Designing a nanobody against a Pedomonas DUF1491 family protein

The target is a DUF1491 family protein from Pedomonas, possibly just one domain of it, and the binder is a 124-residue nanobody. Every structure and outcome here comes from computational prediction, with no assay behind it.

Target sequence: MMLPRLATRVWVSALVRRCNVQGVAATVIRHGYDEAGAVLLLARHRSGECQLFGATQQGIGQQDGGQRAWLALTGREPVSEADAEAIIEKQRRFDPDLWVVELETDTPQDFLDEVVLSQ

Starting nanobody: QVQLVESGGGLVQPGGSLRLSCAASGFTLNNYTMGWFRQDPGKEREFVAALRRGRDTAAYADSVKGRFTISRDNAKNTLYLQMNNPKPEDTAVYYCARAVVLFLTPDDYLYDYWGQGTQVTVSS

In silico complex, binder last:
């Protein structure tokens, strides 16, 4: 890794670029704090159902500068768009520094280093 | 290895003040988003306040805004809750907790380590 700790804006830009190069539409729907905002990833399936992931402290990416561990905030199964958006709105009310990035994919794990399921 | 130990609870009069402490061991407190929760017997656990990792950005439950302040002392690896102008409805066991996520959140299921709690009683 050339940069052991990337600003969030740089990390998000790289993710969006990688997704688009691979034919996955990726959009920043909420811009957060450039230097250190936490990221929520919203995966929209072709069905219209969604999965939502939040970055966690348990990943090795902070130590190595590249990997992130992700918690599935929606649990094991996709939920409705309305349910995912309600979670996003609730979390952004409490942390205005949050980024939200939408990926249009049925397989968000292709873009996540490690996923930890919530209880 | 990870431990959170709350202290400073007790009896306080309405309009007084009390400061709760949460001594953390086994990890560096400033690297984690931290929270305070409270619970009365027979009730659900309630969010009180959270402090963002690495920054002084805090969020509060509406019921305590303007009266309570969350803070930390990195040299002592200790989290604080300053309770000013407490009311009888603030009576509860107060818990310190460490978030698993990097953002401020009121949701207790996103906290993976918890202290044993400290009782605060606000007399009338």
């Amino acid at each position: 890794m050339m940069l052991p700790r990337l600003a969030t804006r740089v990390w998000v830009s790289a993710l969006v670029r990688r997704c688009n190069v691979q034919g996955v539409a990726a959009t920043v729907i909420r811009h957060g704090y450039d230097e250190a905002g936490a990221v929520l990833l919203l995966a929209r399936h072709r069905s219209g159902e969604c999965q939502l992931f939040g970055a966690t402290q348990q990943g090795i990416g902070q130590q190595d500068g590249g990997q992130r561990a992700w918690l599935a905030l929606t649990g094991r199964e996709p939920v409705s768009e309305a349910d995912a958006e309600a979670i996003i709105e609730k979390q952004r009310r409490f942390d205005p520094d949050l980024w939200v990035v939408e990926l249009e994919t049925d397989t968000p794990q292709d873009f996540l280093d490690e996923v930890v399921l919530s209880q | 290895q990870v431990q959170l130990v709350e202290s400073g609870g007790g009896l306080v009069q309405p309009g007084g003040s009390l400061r709760l402490s949460c001594a953390a061991s086994g990890f560096t407190l400033n690297n984690y988003t931290m929270g305070w929760f409270r619970q009365d017997p027979g009730k659900e656990r309630e969010f009180v306040a959270a402090l963002r990792r690495g920054r002084d950005t805090a969020a509060y439950a509406d019921s305590v805004k303007g009266r309570f302040t969350i803070s930390r002392d990195n040299a002592k690896n200790t989290l604080y809750l300053q309770m000013n102008n407490p009311k009888p409805e603030d009576t509860a066991v107060y818990y310190c907790a460490r978030a698993v996520v990097l953002f401020l959140t009121p949701d207790d299921y996103l906290y993976d380590y918890w202290g044993q709690g400290t009782q605060v009683t606000v007399s009338s």

Numbering runs sequentially along each chain and follows no antibody scheme. Residues belong to the nanobody unless marked as the target's.

The starting design sits on the target mainly through CDR3. V100 and L102 pair their backbones with target Q57 and A55, at the end of a strand. F103 lies among target A38, L40, Q91, D95 and L98, while L104 through D107 run along the helix bearing target K90, Q91 and F94. Framework F47 and CDR2 A59 also rest against target F94. In CDR2, R52 and R55 form salt bridges with target D95 and D97 respectively, and CDR1 reaches target Q57. Each variant is made from the best design so far, the incumbent.

1. P106F ranks lower than the starting design and is dropped. The proline rests against target F94, whereas the phenylalanine cannot be placed with confidence. The loop may need proline's compact shape or backbone restraint, but without a reliable pose that is only a guess.

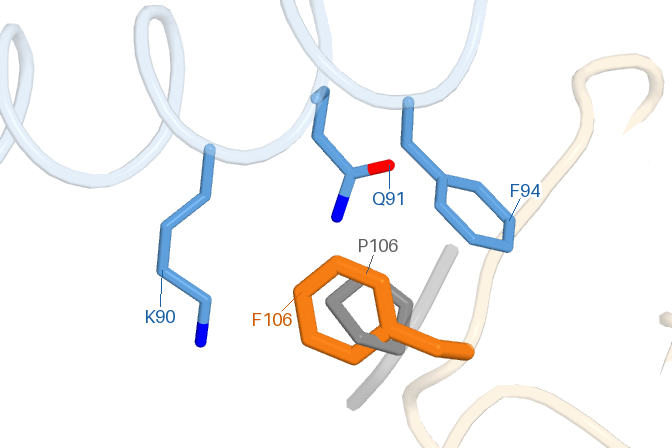
P106F near target K90, Q91 and F94, with the old side chain in gray, the new one in orange and target residues in blue. The close-ups each come from a single predicted structure, whose polar contacts are dashed; only those that persist from model to model count as bonds in the text.

2. V101T with L104F leaves predicted binding about the same, so neither is kept. Threonine, like valine, only grazes target A55, T56 and L71. F104 keeps leucine's packing against target F94 and D95 and its backbone hydrogen bond to the latter, so the larger ring appears to add little. Elsewhere, F103 gains contact with target G54, and R52 loses its hydrogen bond to the backbone of target A36.

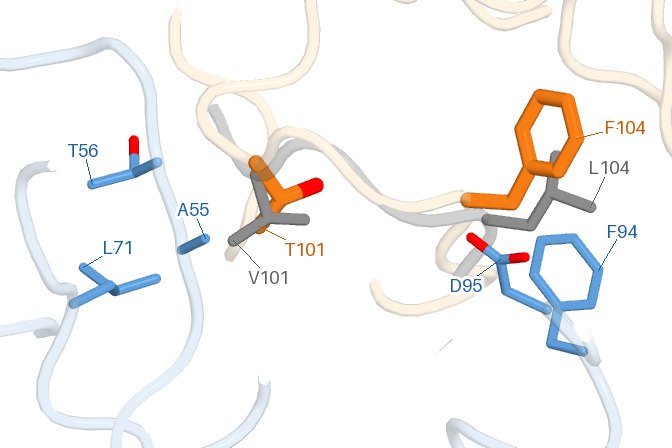
L104F and V101T with target A55, T56, L71, F94 and D95.

3. R55M ranks level with the incumbent, and arginine stays. Methionine still lies against target Y33 but cannot form the salt bridge with target D97. That charge pair seems dispensable here, as surface salt bridges often are when water competes for both partners.

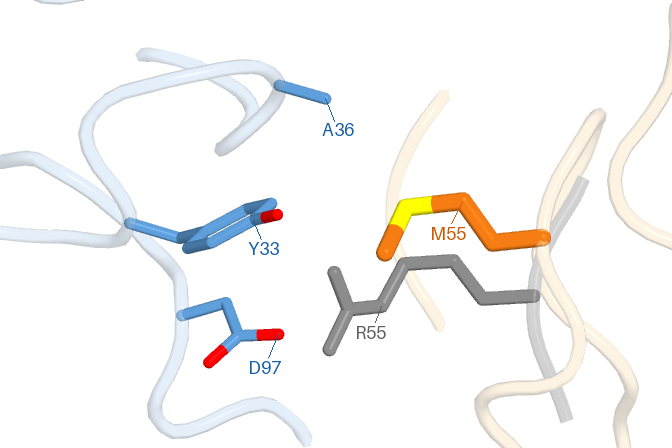
R55M beside target Y33, A36 and D97.

4. With Y32I and L110Y, predicted binding is weaker. Y110 extends the packing from target L73 to L71 as well, but I32 largely loses touch with target Q57. F47 comes off target F94, and F103 off target A38 and D95. T57 gains a hydrogen bond to target D97, while R53 approaches the like-charged target R68. The scattered losses may outweigh the gains, though neither mutation can be blamed alone.

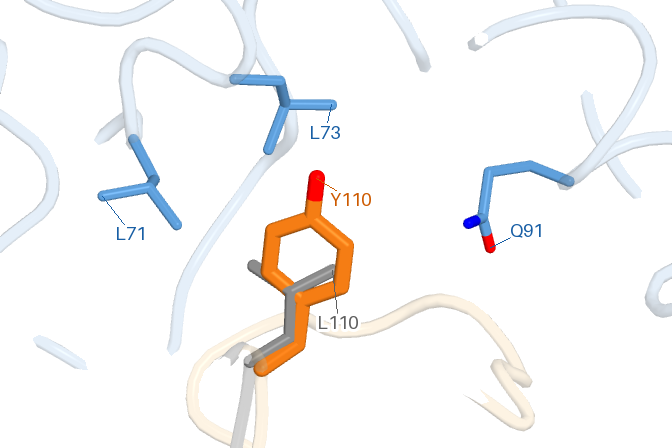
L110Y with target L71, L73 and Q91.

5. L102E ranks higher and becomes the incumbent. Leucine lies along target A55, T56 and Q57. Glutamate gives up part of that packing, holds on to target A55 and the backbone hydrogen bond there, and adds a salt bridge with target R5. The likely benefit is that an acidic side chain answers a nearby positive charge without disturbing the backbone pairing.

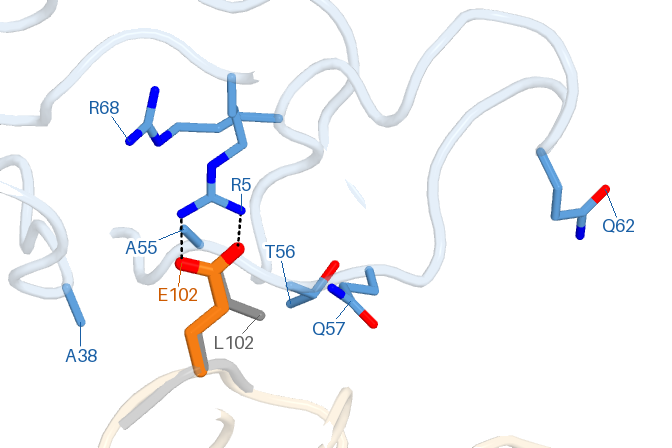
L102E among target R5, A55, T56 and Q57.

6. Combining V100R and V101F makes no appreciable difference to the ranking, and the incumbent stands. R100 trades valine's packing on target Q58 for backbone hydrogen bonds with target T56 and Q57. F101 reaches target G54, L71 and L73, where valine makes little contact, and its backbone bonds to target Q57. The interface looks richer, so the contacts do not explain the flat result.

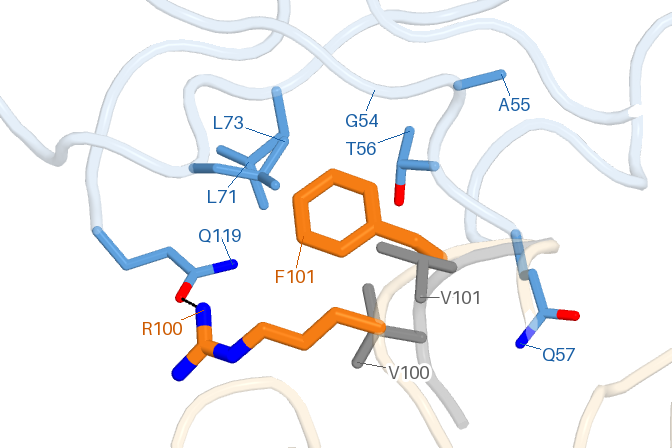
V101F and V100R with target G54, T56, Q57, L71 and L73.

7. Y32W leaves predicted binding essentially unchanged and is not carried forward. Either aromatic ring rests against target Q57, and the larger indole finds no new partner.

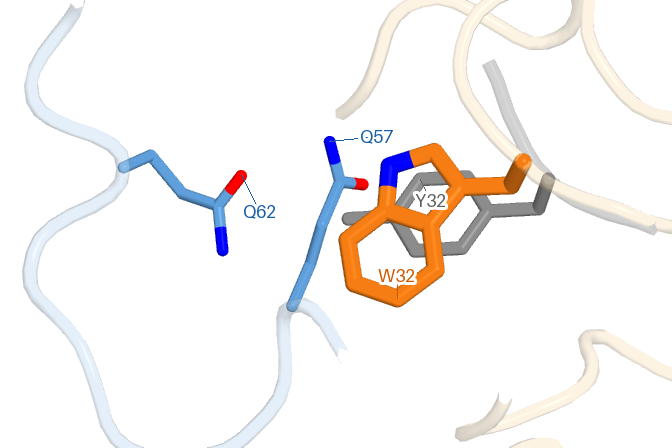
Y32W near target Q57 and Q62.

8. D107A weakens predicted binding. Aspartate forms a salt bridge with target K90 and a hydrogen bond with target Q91, while alanine has no lasting contact with the target. E102 picks up packing on target Q57, apparently too little to compensate. The carboxylate probably helps fasten CDR3 to the helix.

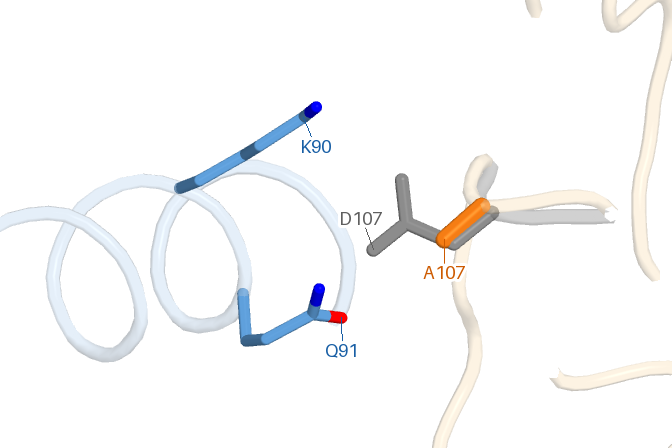
D107A beside target K90 and Q91.

9. The variant carrying Y32H and D107N ranks below the incumbent. Histidine preserves the contact with target Q57, but N107 only brushes target K90 and Q91. Asparagine has nearly aspartate's shape without its charge, so this and the alanine result suggest that the charge matters. A cost from Y32H cannot be excluded.

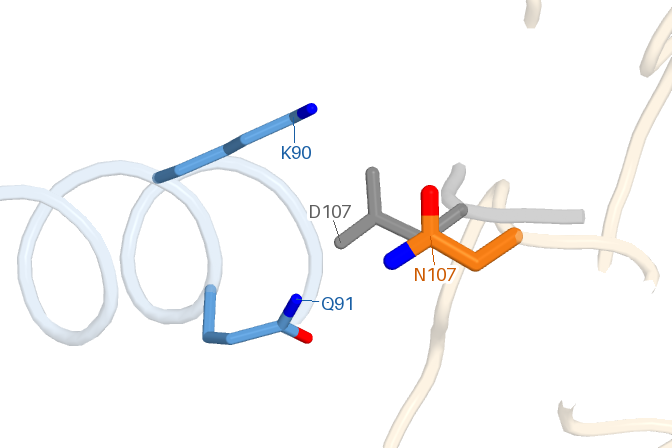
D107N with target K90 and Q91.

10. N31D together with R52N gives stronger predicted binding, and both join E102 in the incumbent. Position 31 only skims target Q57 before and after. N52 gives up arginine's salt bridge with target D95 and its hydrogen bond to the backbone of target A36. Since interactions are only lost, the contacts do not account for the improvement. Both mutations make the nanobody more negative, which might matter, but neither is tested separately.

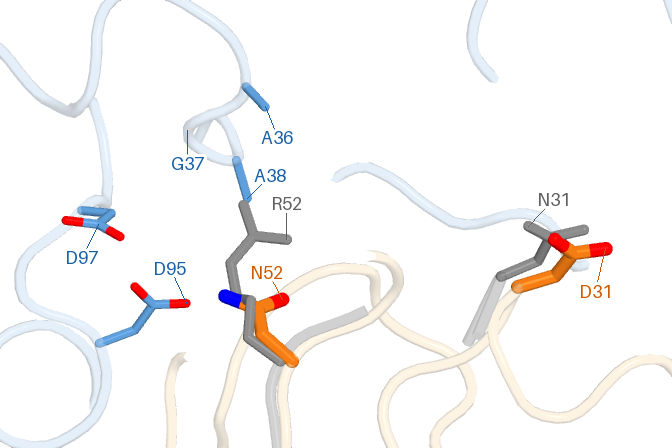
R52N and N31D with target A36, G37, A38, D95 and D97.

11. V100R on its own ranks about the same as the incumbent, so valine stays. Arginine retains the backbone hydrogen bond to target T56 and the packing on target Q58, and adds a hydrogen bond to that glutamine and contact with target L71. The cost of ordering a long, flexible side chain may cancel those gains, which would also fit variant 6.

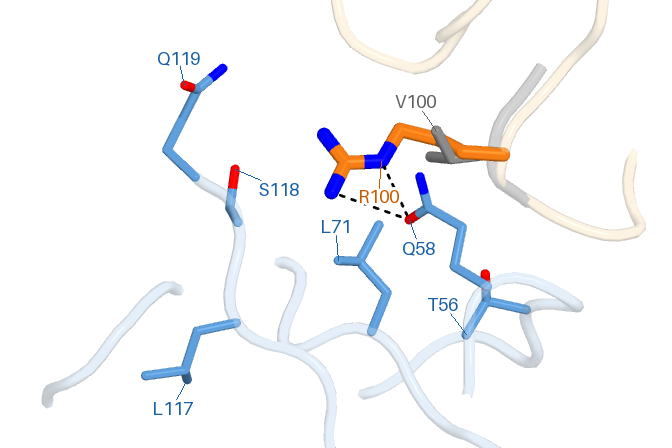
V100R near target T56, Q58 and L71.

12. V101I plus F103N ranks higher, and both are carried forward. Isoleucine settles against target G54 and L71, where valine makes hardly any contact. N103 gives up the ring's contacts with target A38 and L40, stays against target D95 and L98, and forms a hydrogen bond to target Q91. P106 also gains contact with target K90. A small amide may suit this partly polar pocket better than a ring does, although this variant alone cannot divide the credit.

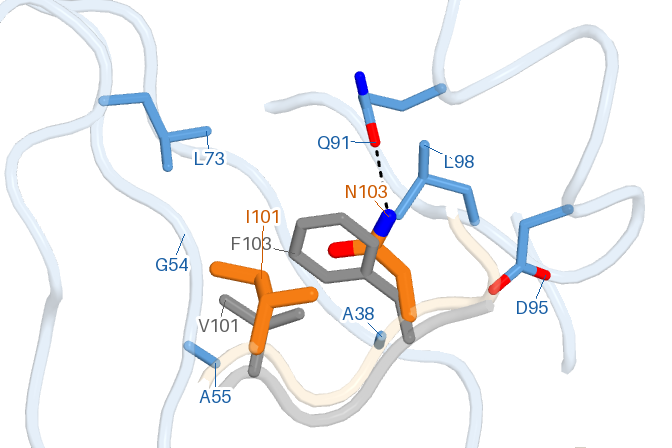
F103N and V101I with target A38, G54, Q91, D95 and L98.

13. With T105N and L110M, predicted binding is far weaker. N105 loses threonine's hydrogen bond to target Q91, and D107 loses both its own bond to that residue and its packing on target K90. New packing of M110 on target L71 and L73, T57 on target P96 and L104 on target F94 does not rescue the design. Disruption of the polar network around target Q91 is a plausible cause, but the mutations are not separated.

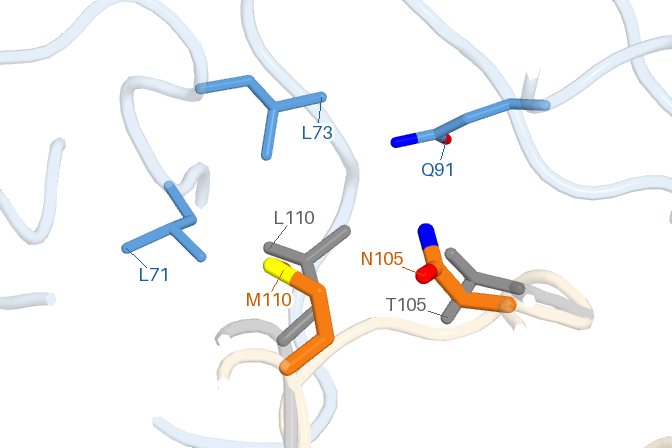
L110M and T105N beside target L71, L73 and Q91.

14. Y32L ranks lower than the incumbent. Leucine actually lies against target Q57, which the tyrosine by now only grazes, and hydrogen bonds appear from T33 to target Q57, N52 to target D97 and R53 to target A36. However, V100 loses its backbone bond to target T56 and its contact with target Q58. An aromatic residue at 32 may help position CDR3, which would fit the tolerance of tryptophan. The isoleucine and histidine variants cannot settle this, as each carries another mutation.

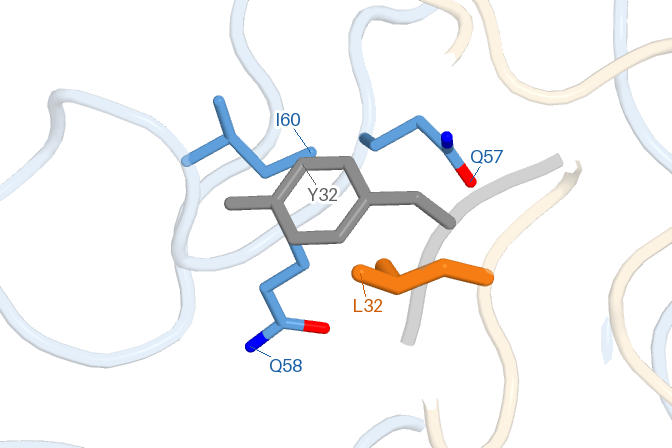
Y32L with target Q57, Q58 and I60.

15. E102A combined with N103F ranks far lower. Alanine keeps the backbone pairing with target A55 but loses the salt bridge to target R5 and the packing on target A55 and T56. F103 gains contact with target A38, L40 and G54 at the expense of the hydrogen bond to target Q91. Neighbors shift too: V100 lets go of target T56 and Q58 and pairs with target Q57, while I101 leaves target G54. The extra hydrophobic contact seems a poor trade for the polar interactions.

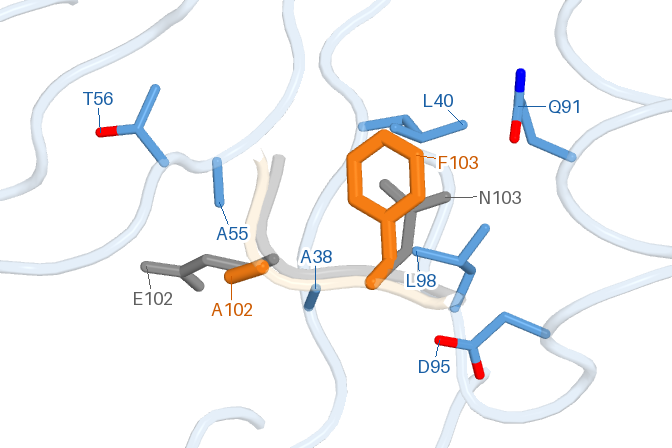
N103F and E102A among target A38, L40, A55, T56, Q91, D95 and L98.

16. N103F alone weakens predicted binding, so asparagine stays. The ring again reaches target A38 and L40, but the hydrogen bond to target Q91 goes, as does the packing of A59 on target F94, I101 on target G54 and P106 on target K90. This isolates a benefit from N103 in this background, perhaps because it lets the surrounding residues sit closer. The drop is smaller than in variant 15, which points to a separate contribution from E102.

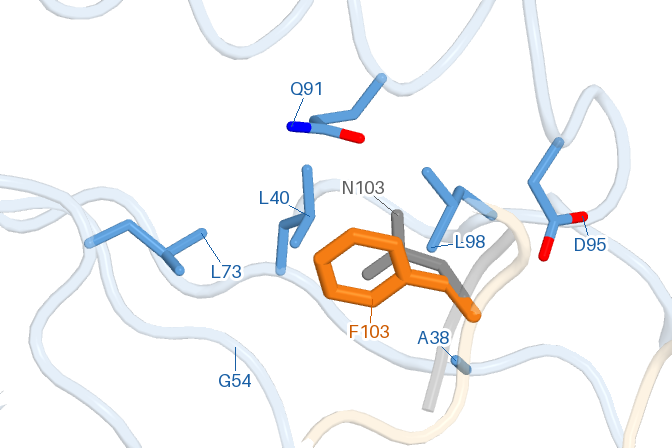
N103F with target A38, L40, G54, Q91, D95 and L98.

The best design overall is variant 12, which carries N31D, R52N, V101I, L102E and F103N. It ranks far higher than the start, and its interface is predicted with confidence.

Final nanobody: QVQLVESGGGLVQPGGSLRLSCAASGFTLNDYTMGWFRQDPGKEREFVAALNRGRDTAAYADSVKGRFTISRDNAKNTLYLQMNNPKPEDTAVYYCARAVIENLTPDDYLYDYWGQGTQVTVSS

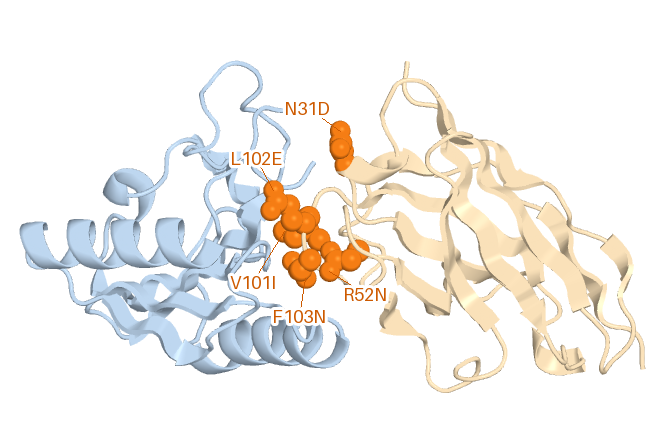
The whole final complex, with the target in pale blue, the nanobody in pale orange and the side chains that differ from the start as orange spheres.

Against this target, the predictions favor a CDR3 that pairs its backbone with the strand at target A55 and T56 and meets the nearby charged and polar groups with matching side chains. That means glutamate at 102 for target R5, aspartate at 107 for target K90, and N103 and T105 joining D107 in hydrogen bonding to target Q91. Around this polar core, the preferred model places I101 against target G54 and L71, and P106, F47 and A59 against target F94. D31 and N52 are favored as a pair, for reasons the contacts leave open.

The predictions argue against removing the charge at 102 or 107, placing phenylalanine at 103 or 106, or replacing the aromatic residue at 32 with leucine. Changes at 105 and 110 call for caution, though the evidence comes only from paired mutations. Larger side chains at 100 and 104 bring no predicted gain in the variants tried, so extra contact alone is a poor reason to keep a mutation.